Researcher: The target is a putrescine-binding periplasmic protein from Alphaproteobacteria.

Target sequence: MKSKLTTGLLAGTAAIWGAAAAAEGELVIYNWSDYLDPAIIEAFEVETGIDVTYDTYDSNAMLETKVLAGSSGYDIIVPSSTGTARLISAGVLRKIDKSKIPNLQHVWPKIAGLIETFDPGNEYLVPYNWWTFGIAYNTGKLAERLGDDHPRSWDLLFDPEISGKLADCSVMIVDSPIDVIGAALIDMGQDPNTSNKDQITAAGAHIGAIRGNIAQISTDAMIGALSDGDACLGLTWSGDAYWAADGAKEANNGVNLEYIIPEEGTLLDFDGLAILADARNVEEAHAFLNYLLQPSVSAQNANFIRYGSANLTAQAEIDPELTGNPAVYPTEATMEMLTTPVLQDRKTERLYTRTWSKVRTGQ

Starting minibinder: MSELLEEFRRQLRDFLRLMRDIERMLKSMAESASSSDSDENRYGDAHRRMHLNRMEYRAPHILRKLIRMYEELMRQS

Backbone model:
Amino acid sequence: MKSKLTTGLLAGTAAIWGAAAAAEGELVIYNWSDYLDPAIIEAFEVETGIDVTYDTYDSNAMLETKVLAGSSGYDIIVPSSTGTARLISAGVLRKIDKSKIPNLQHVWPKIAGLIETFDPGNEYLVPYNWWTFGIAYNTGKLAERLGDDHPRSWDLLFDPEISGKLADCSVMIVDSPIDVIGAALIDMGQDPNTSNKDQITAAGAHIGAIRGNIAQISTDAMIGALSDGDACLGLTWSGDAYWAADGAKEANNGVNLEYIIPEEGTLLDFDGLAILADARNVEEAHAFLNYLLQPSVSAQNANFIRYGSANLTAQAEIDPELTGNPAVYPTEATMEMLTTPVLQDRKTERLYTRTWSKVRTGQ
Amino acid sequence: MSELLEEFRRQLRDFLRLMRDIERMLKSMAESASSSDSDENRYGDAHRRMHLNRMEYRAPHILRKLIRMYEELMRQS
Repeated sequence: MKSKLTTGLLAGTAAIWGAAAAAEGELVIYNWSDYLDPAIIEAFEVETGIDVTYDTYDSNAMLETKVLAGSSGYDIIVPSSTGTARLISAGVLRKIDKSKIPNLQHVWPKIAGLIETFDPGNEYLVPYNWWTFGIAYNTGKLAERLGDDHPRSWDLLFDPEISGKLADCSVMIVDSPIDVIGAALIDMGQDPNTSNKDQITAAGAHIGAIRGNIAQISTDAMIGALSDGDACLGLTWSGDAYWAADGAKEANNGVNLEYIIPEEGTLLDFDGLAILADARNVEEAHAFLNYLLQPSVSAQNANFIRYGSANLTAQAEIDPELTGNPAVYPTEATMEMLTTPVLQDRKTERLYTRTWSKVRTGQ
Repeated sequence: MSELLEEFRRQLRDFLRLMRDIERMLKSMAESASSSDSDENRYGDAHRRMHLNRMEYRAPHILRKLIRMYEELMRQS
């Protein structure tokens, strides 16, 4: 009995260790830097015995160069909105087997619906995270210049009289033609995704009319300038506004920031998870996508990254500091006013970029 | 005590990974800025810059936390 038990334990242990090392499988993930809580990967490996390799990239170009060459060795990638459109068109993505991901029931239907612009029927992309473009401002400095009942609209920038009153405390805009021209189009009652030359040119002129009220166009300086009180208003993303407010609070410097989604609406953008057409570990990839969509796991990740989660059910477990902030989790009414950017053709992209360059140079 | 040490080690791993990622991203951006495609890169570059902003905000906060944890570990020894 001891020799059979010892041999059975050694053979069973070797088979379990060998089967655990070989039978549990592998998974290779390629994601944006700092975009997944490493503890989630560790917990998945413990629960499933799957050995996860996790690599990072820092641009859509890095991702696309790697996967369009084929045979990348990756299973899961995390494309942006426009990157998704290109990769679907290139035929390098695998359709999701939804029957293997029952936790898709937890995805926020309004987010899934917005993603359908790029992925009809949500066939390729599992929704991951999202953010908005809006207005962050120093509450005290705005109240001093505009009163407590100031607009909560794009008029804060695009009404020359209003933004003129803010010019002395510094108005900043991120260096993003898509977002800033899109905001101008929304303020003008136009489609923020327009490819119409006259509308894009008019949006440029609309920004040009208030260009003299803009102290700086900078993405890199935005968080610091808002946090330190060096800027009183910034057109930026919800994530940057959150981090600026967090920095001001931590410094305890008397700066109080608010981020708003203007009442006319704005752009929402997203990332999704996809499986490569040439993935070797398709079953493990589906298991991970389903694991990540568990409400508690999605909430853990949302608390780590501090952007909007695509998991509606997870909201009950996300920090109330985030879910109670309409800047991060908009009301239903506000959600109806959000538009995702679309993939433009190259002619239209150049028109946006040229129009933006004229604005930046201020004449 | 051993909980503080394990948390310190975990935070240190995360910090080192974050710093490597920042270095790689800055190098990639410097290479892109020197290319003939720099204006077209700006059109689609918002997502990358947002990620860099987040990482650059987080790095000094993690470092300050590591320093406090190290000082506490030294007091306990």

Modeller: All structures and binding effects here are computed predictions, not laboratory measurements.

Researcher: Take R to M at binder position 48 and Y to G at 57. R48 rests against target D58 and S59, while Y57 lies on W243 and hydrogen-bonds to D246 and the G247 backbone. The pair would impair recognition. True?

Modeller: Not true; predicted recognition improves, making this the template. M48 keeps S59, and G57 only grazes I223 and W243. Binder H47 and H51 gain hydrogen bonds to target N60 and D271, respectively, so shedding bulk may let the second helix settle better.

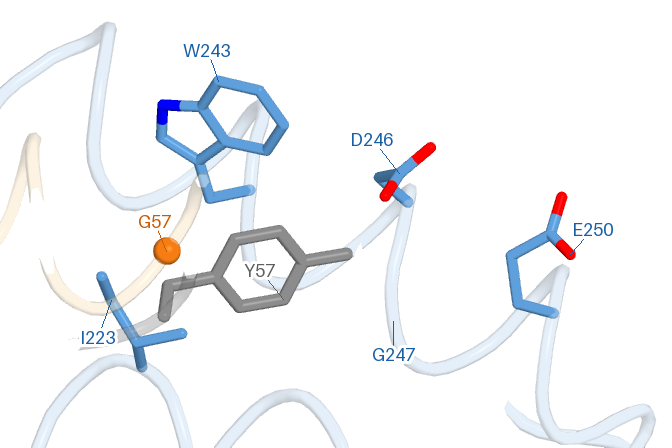
Y to G at 57 near target W243, D246 and G247, with old side chains gray, new ones orange and target residues blue. Here and below, any dashes link polar atoms that lie close in one sampled model; only those that persist from model to model count as bonds in the text.

Researcher: Does the binder weaken with L to N at 18, H to K at 47 and H to S at 51? L18 touches target D34, and both histidines sit against W32 and bond to D271.

Modeller: Yes, it is predicted to be far weaker, with no reliable placement on the target. Histidine offers both a flat ring and hydrogen bonding, a combination probably missed here.

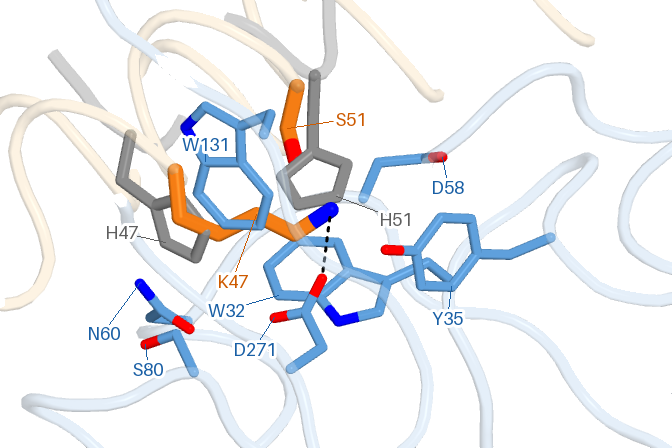
H to K at 47 and H to S at 51, near target W32, Y35 and D271.

Researcher: What comes of H to N at 51, N to S at 53 and R to G at 54? H51 touches target W32 and Y35, N53 bonds to T219 and D240, and R54 pairs with D34.

Modeller: A large predicted reduction, and no trustworthy bound structure. Several polar anchors change together, so the blame cannot be divided.

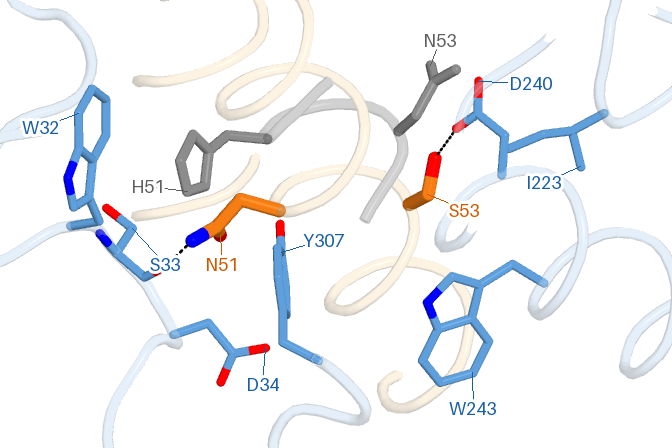
N to S at 53 and H to N at 51, near target W32, I223 and D240.

Researcher: With just H to N at 51 and R to G at 54, is the variant stronger than the template? H51 bonds to target D271, and R54 to the S33 and D34 backbone.

Modeller: No, far weaker in the model, again without a dependable pose. Keeping binder N53 does not rescue it. Asparagine lacks the ring, and glycine removes the side chain and may loosen the helix.

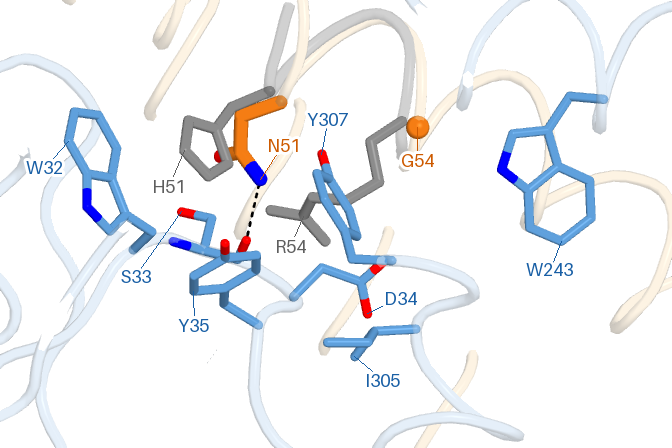
R to G at 54 and H to N at 51, near target D34, Y35 and Y307.

Researcher: Consider M to V at 25 and R to L at 42. M25 touches target D58; R42 pairs with D175 but lies near positively charged R360. Recognition would suffer. True?

Modeller: Not true; it is predicted to improve, and this becomes the template. V25 retains D58, while L42 nestles against target P177, I178, E349 and Y352. Leucine plausibly suits this partly nonpolar patch and avoids the repulsion, though valine may contribute.

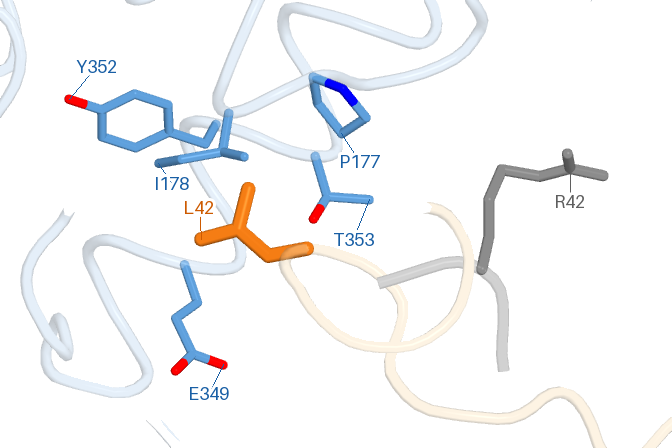
R to L at 42 near target P177, I178 and Y352, with the old binder laid onto the new pose.

Researcher: Is binding weaker with R to Y at 24 and R to N at both 58 and 64? Those arginines form salt bridges with target D58, D34 and D246, respectively.

Modeller: Yes, much weaker by prediction. Binder N58 still bonds to D34, but Y24 and N64 hardly reach the target. These acidic sites appear to favor long, positive side chains.

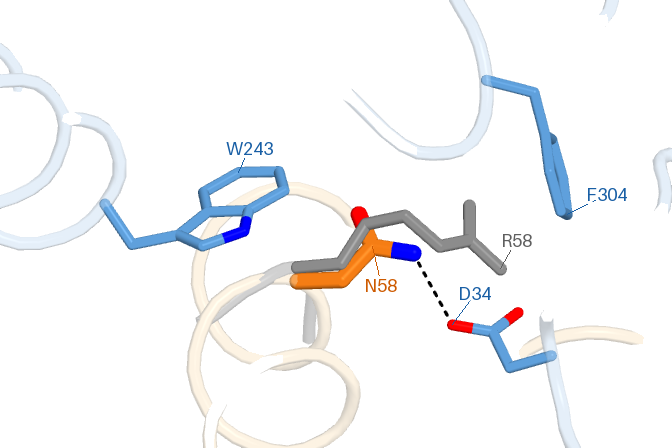
R to N at 58, near target D34, W243 and F304.

Researcher: What results from N to S at 41, M to W at 50 and H to I at 61? N41 brushes target T353, M50 sits among W131, W237 and Y307, and H61 bonds to D246.

Modeller: A large predicted reduction. S41 makes no lasting contact, W50 adds target Y35, and I61 cannot hydrogen-bond. Binder H47 also loses its bond to N60. Rigid tryptophan may crowd a pocket that flexible methionine fits.

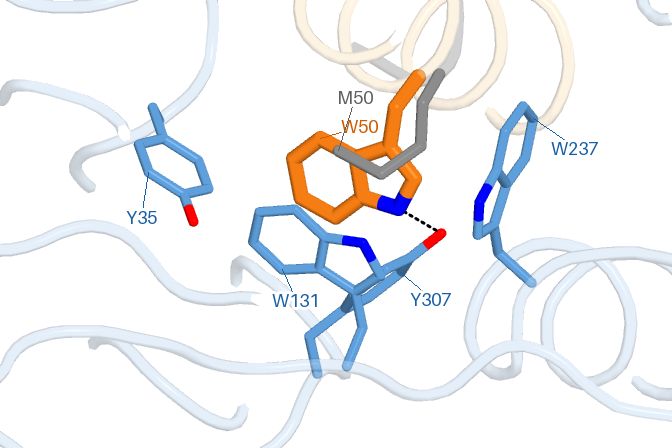
M to W at 50, among target Y35, W131, W237 and Y307.

Researcher: Do E to R at 40 and R to I at 54 beat the template? E40 lies near target E64, and R54 bonds to the S33 and D34 backbone.

Modeller: No, modelled binding is weaker. R40 skims target R346, and I54 packs against G239, W243 and Y307. That packing probably cannot replace arginine's hydrogen bonds.

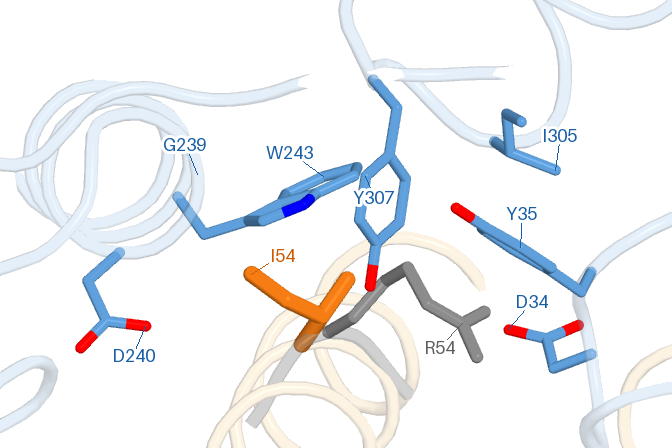
R to I at 54, near target D34, W243 and Y307.

Researcher: Take V to I at 25, H to A at 51 and R to Y at 58. V25 touches target D58, H51 bonds to D271, and binder R58 pairs with D34. Recognition would be impaired. True?

Modeller: True, severely so in the prediction, which finds no convincing pose. Every replacement of H51 so far shares that fate, suggesting an anchor, although it never changes alone.

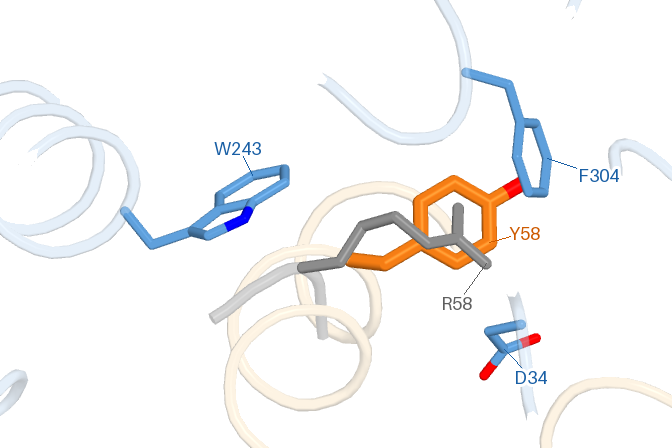
R to Y at 58, near target D34, W243 and F304.

Researcher: Do G to D at 44, R to K at 49 and E to Q at 56 weaken the binder? G44 grazes target N60, R49 touches T219 and pairs with D220, and E56 has no consistent partner.

Modeller: Not weaker; predicted stronger, in fact, so this is the new template. D44 bonds to target N60 and pairs with R86, while binder Y43 gains bonds to S81 and D269. K49 keeps only T219, and Q56 stays unengaged. The polar network around aspartate is a likely, unisolated cause.

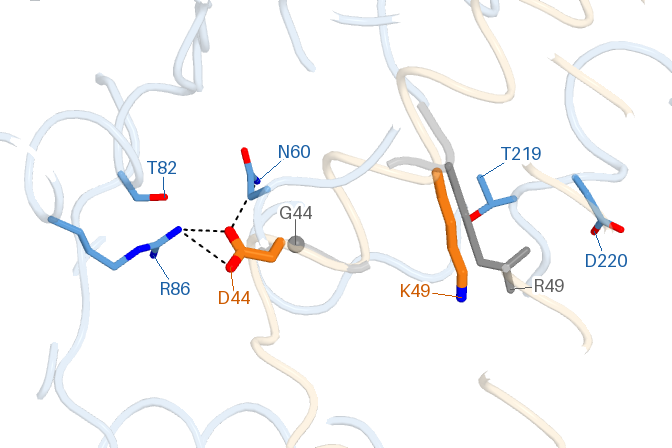
G to D at 44 and R to K at 49, near target N60, R86, T219 and D220.

Researcher: What follows from V to M at 25, D to K at 39 and H to K at 47? V25 touches target D58, D39 has no steady partner, and H47 bonds to N60 and D271.

Modeller: A predicted reduction. M25 keeps D58 and K39 stays free. K47 forms a salt bridge with D271 but misses N60, and binder Y43 loses its bonds to S81 and D269. The added charge apparently fails to compensate.

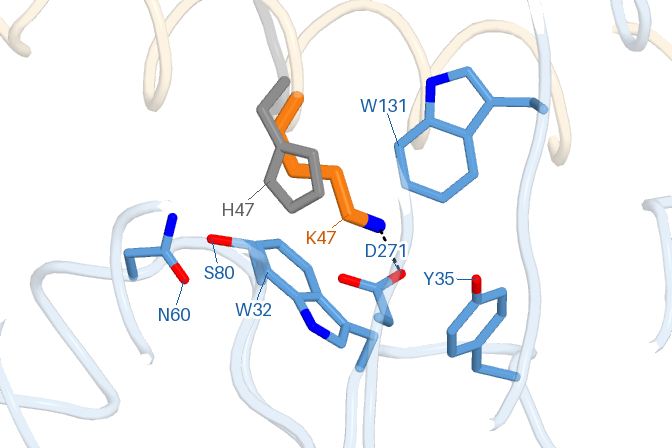
H to K at 47, near target W32, N60 and D271.

Researcher: Is A to S at 46 with H to K at 47 stronger than the template? A46 touches target S176, and H47 lies against W32, S80 and W131.

Modeller: No, it is expected to be weaker. S46 retains S176, but K47 keeps only W32 and D271. Lysine may fill this aromatic site less well than a ring.

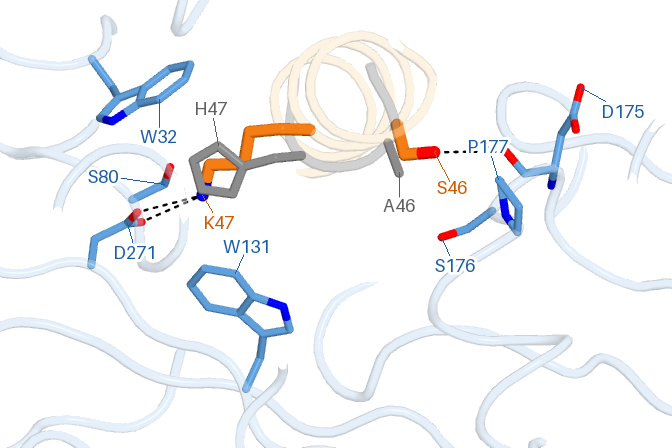
H to K at 47 and A to S at 46, near target W32, W131, S176 and D271.

Researcher: Consider Y to H at 43 with H to K at 47. Y43 bonds to target S81 and D269, and H47 to N60 and D271. Recognition would decline. True?

Modeller: True, predicted recognition declines. H43 touches target T82 and P341, perhaps too short to reach tyrosine's partners. K47 again pairs with D271 without bonding to N60.

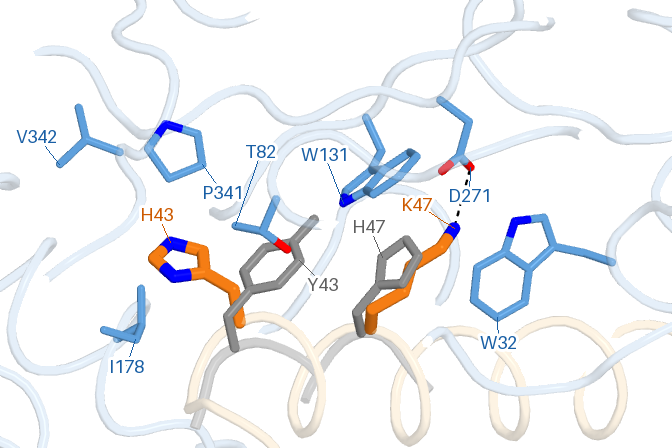
H to K at 47 and Y to H at 43, near target W32, T82, D271 and P341.

Researcher: Is the binder weaker with D to K at 21, N to S at 41 and H to K at 47? D21 touches target S33, N41 brushes R86 and E349, and H47 links N60 and D271.

Modeller: Yes, far weaker as modelled. K21 bonds to target T56 and S41 to E349, but K47 loses N60 and W131, and binder R24 and Y43 lose hydrogen bonds. The contacts do not fully explain so large a drop.

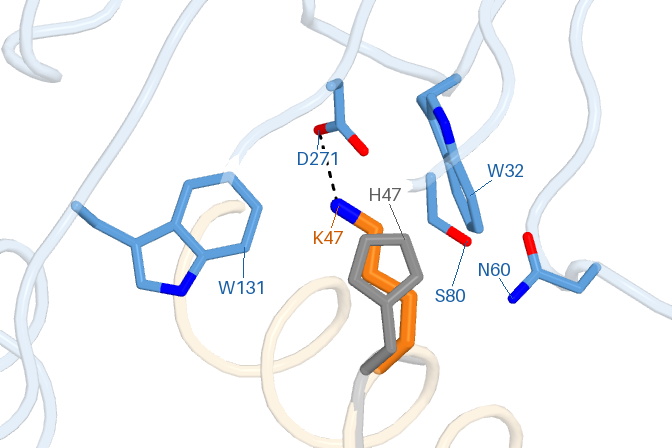
H to K at 47, near target W32, N60, W131 and D271.

Researcher: What about only V to M at 25 and H to K at 47? V25 touches target D58, and H47 bonds to N60 and D271.

Modeller: A predicted reduction, even with binder D39 intact. M25 and K47 keep their packing, but H47's bond to N60 and Y43's bonds to S81 and D269 disappear. Lysine at 47 recurs in weaker variants, implicating it without isolating it.

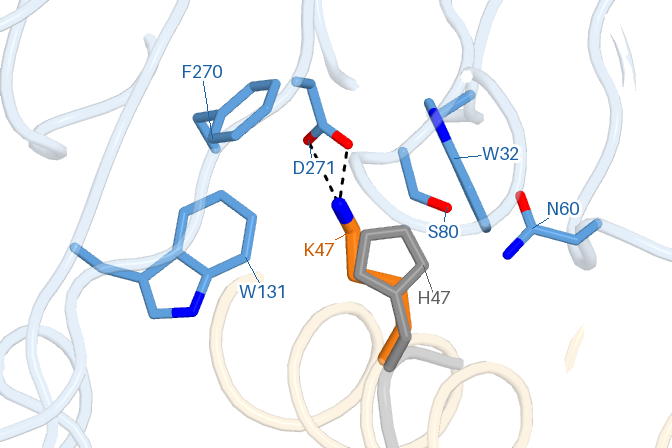
H to K at 47, near target W32, N60, S80 and D271.

Researcher: Which design is best overall?

Modeller: The template carrying V25, L42, D44, M48, K49, Q56 and G57, predicted to bind far better than the start: MSELLEEFRRQLRDFLRLMRDIERVLKSMAESASSSDSDENLYDDAHMKMHLNRMQGRAPHILRKLIRMYEELMRQS

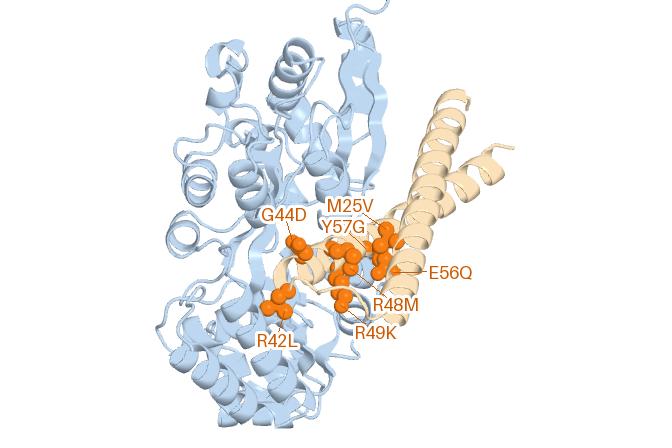
The final complex, with the target pale blue, the binder pale orange and side chains differing from the start as orange spheres.

Researcher: What does this target want from a binder?

Modeller: The predictions favor a helix presenting histidines at 47 and 51 to target W32 and D271, with flexible methionine at 50 among the aromatic rings. They favor binder Y43 reaching target S81 and D269, D44 meeting N60 and R86, and nonpolar L42 beside P177. Arginines at 24, 54, 58 and 64 suit the acidic sites and exposed backbone, while position 57 can be small.

They disfavor lysine at 47, replacing H51, tryptophan at 50 and neutralizing those arginines. Since the changes come in groups, each single-position preference remains an inference.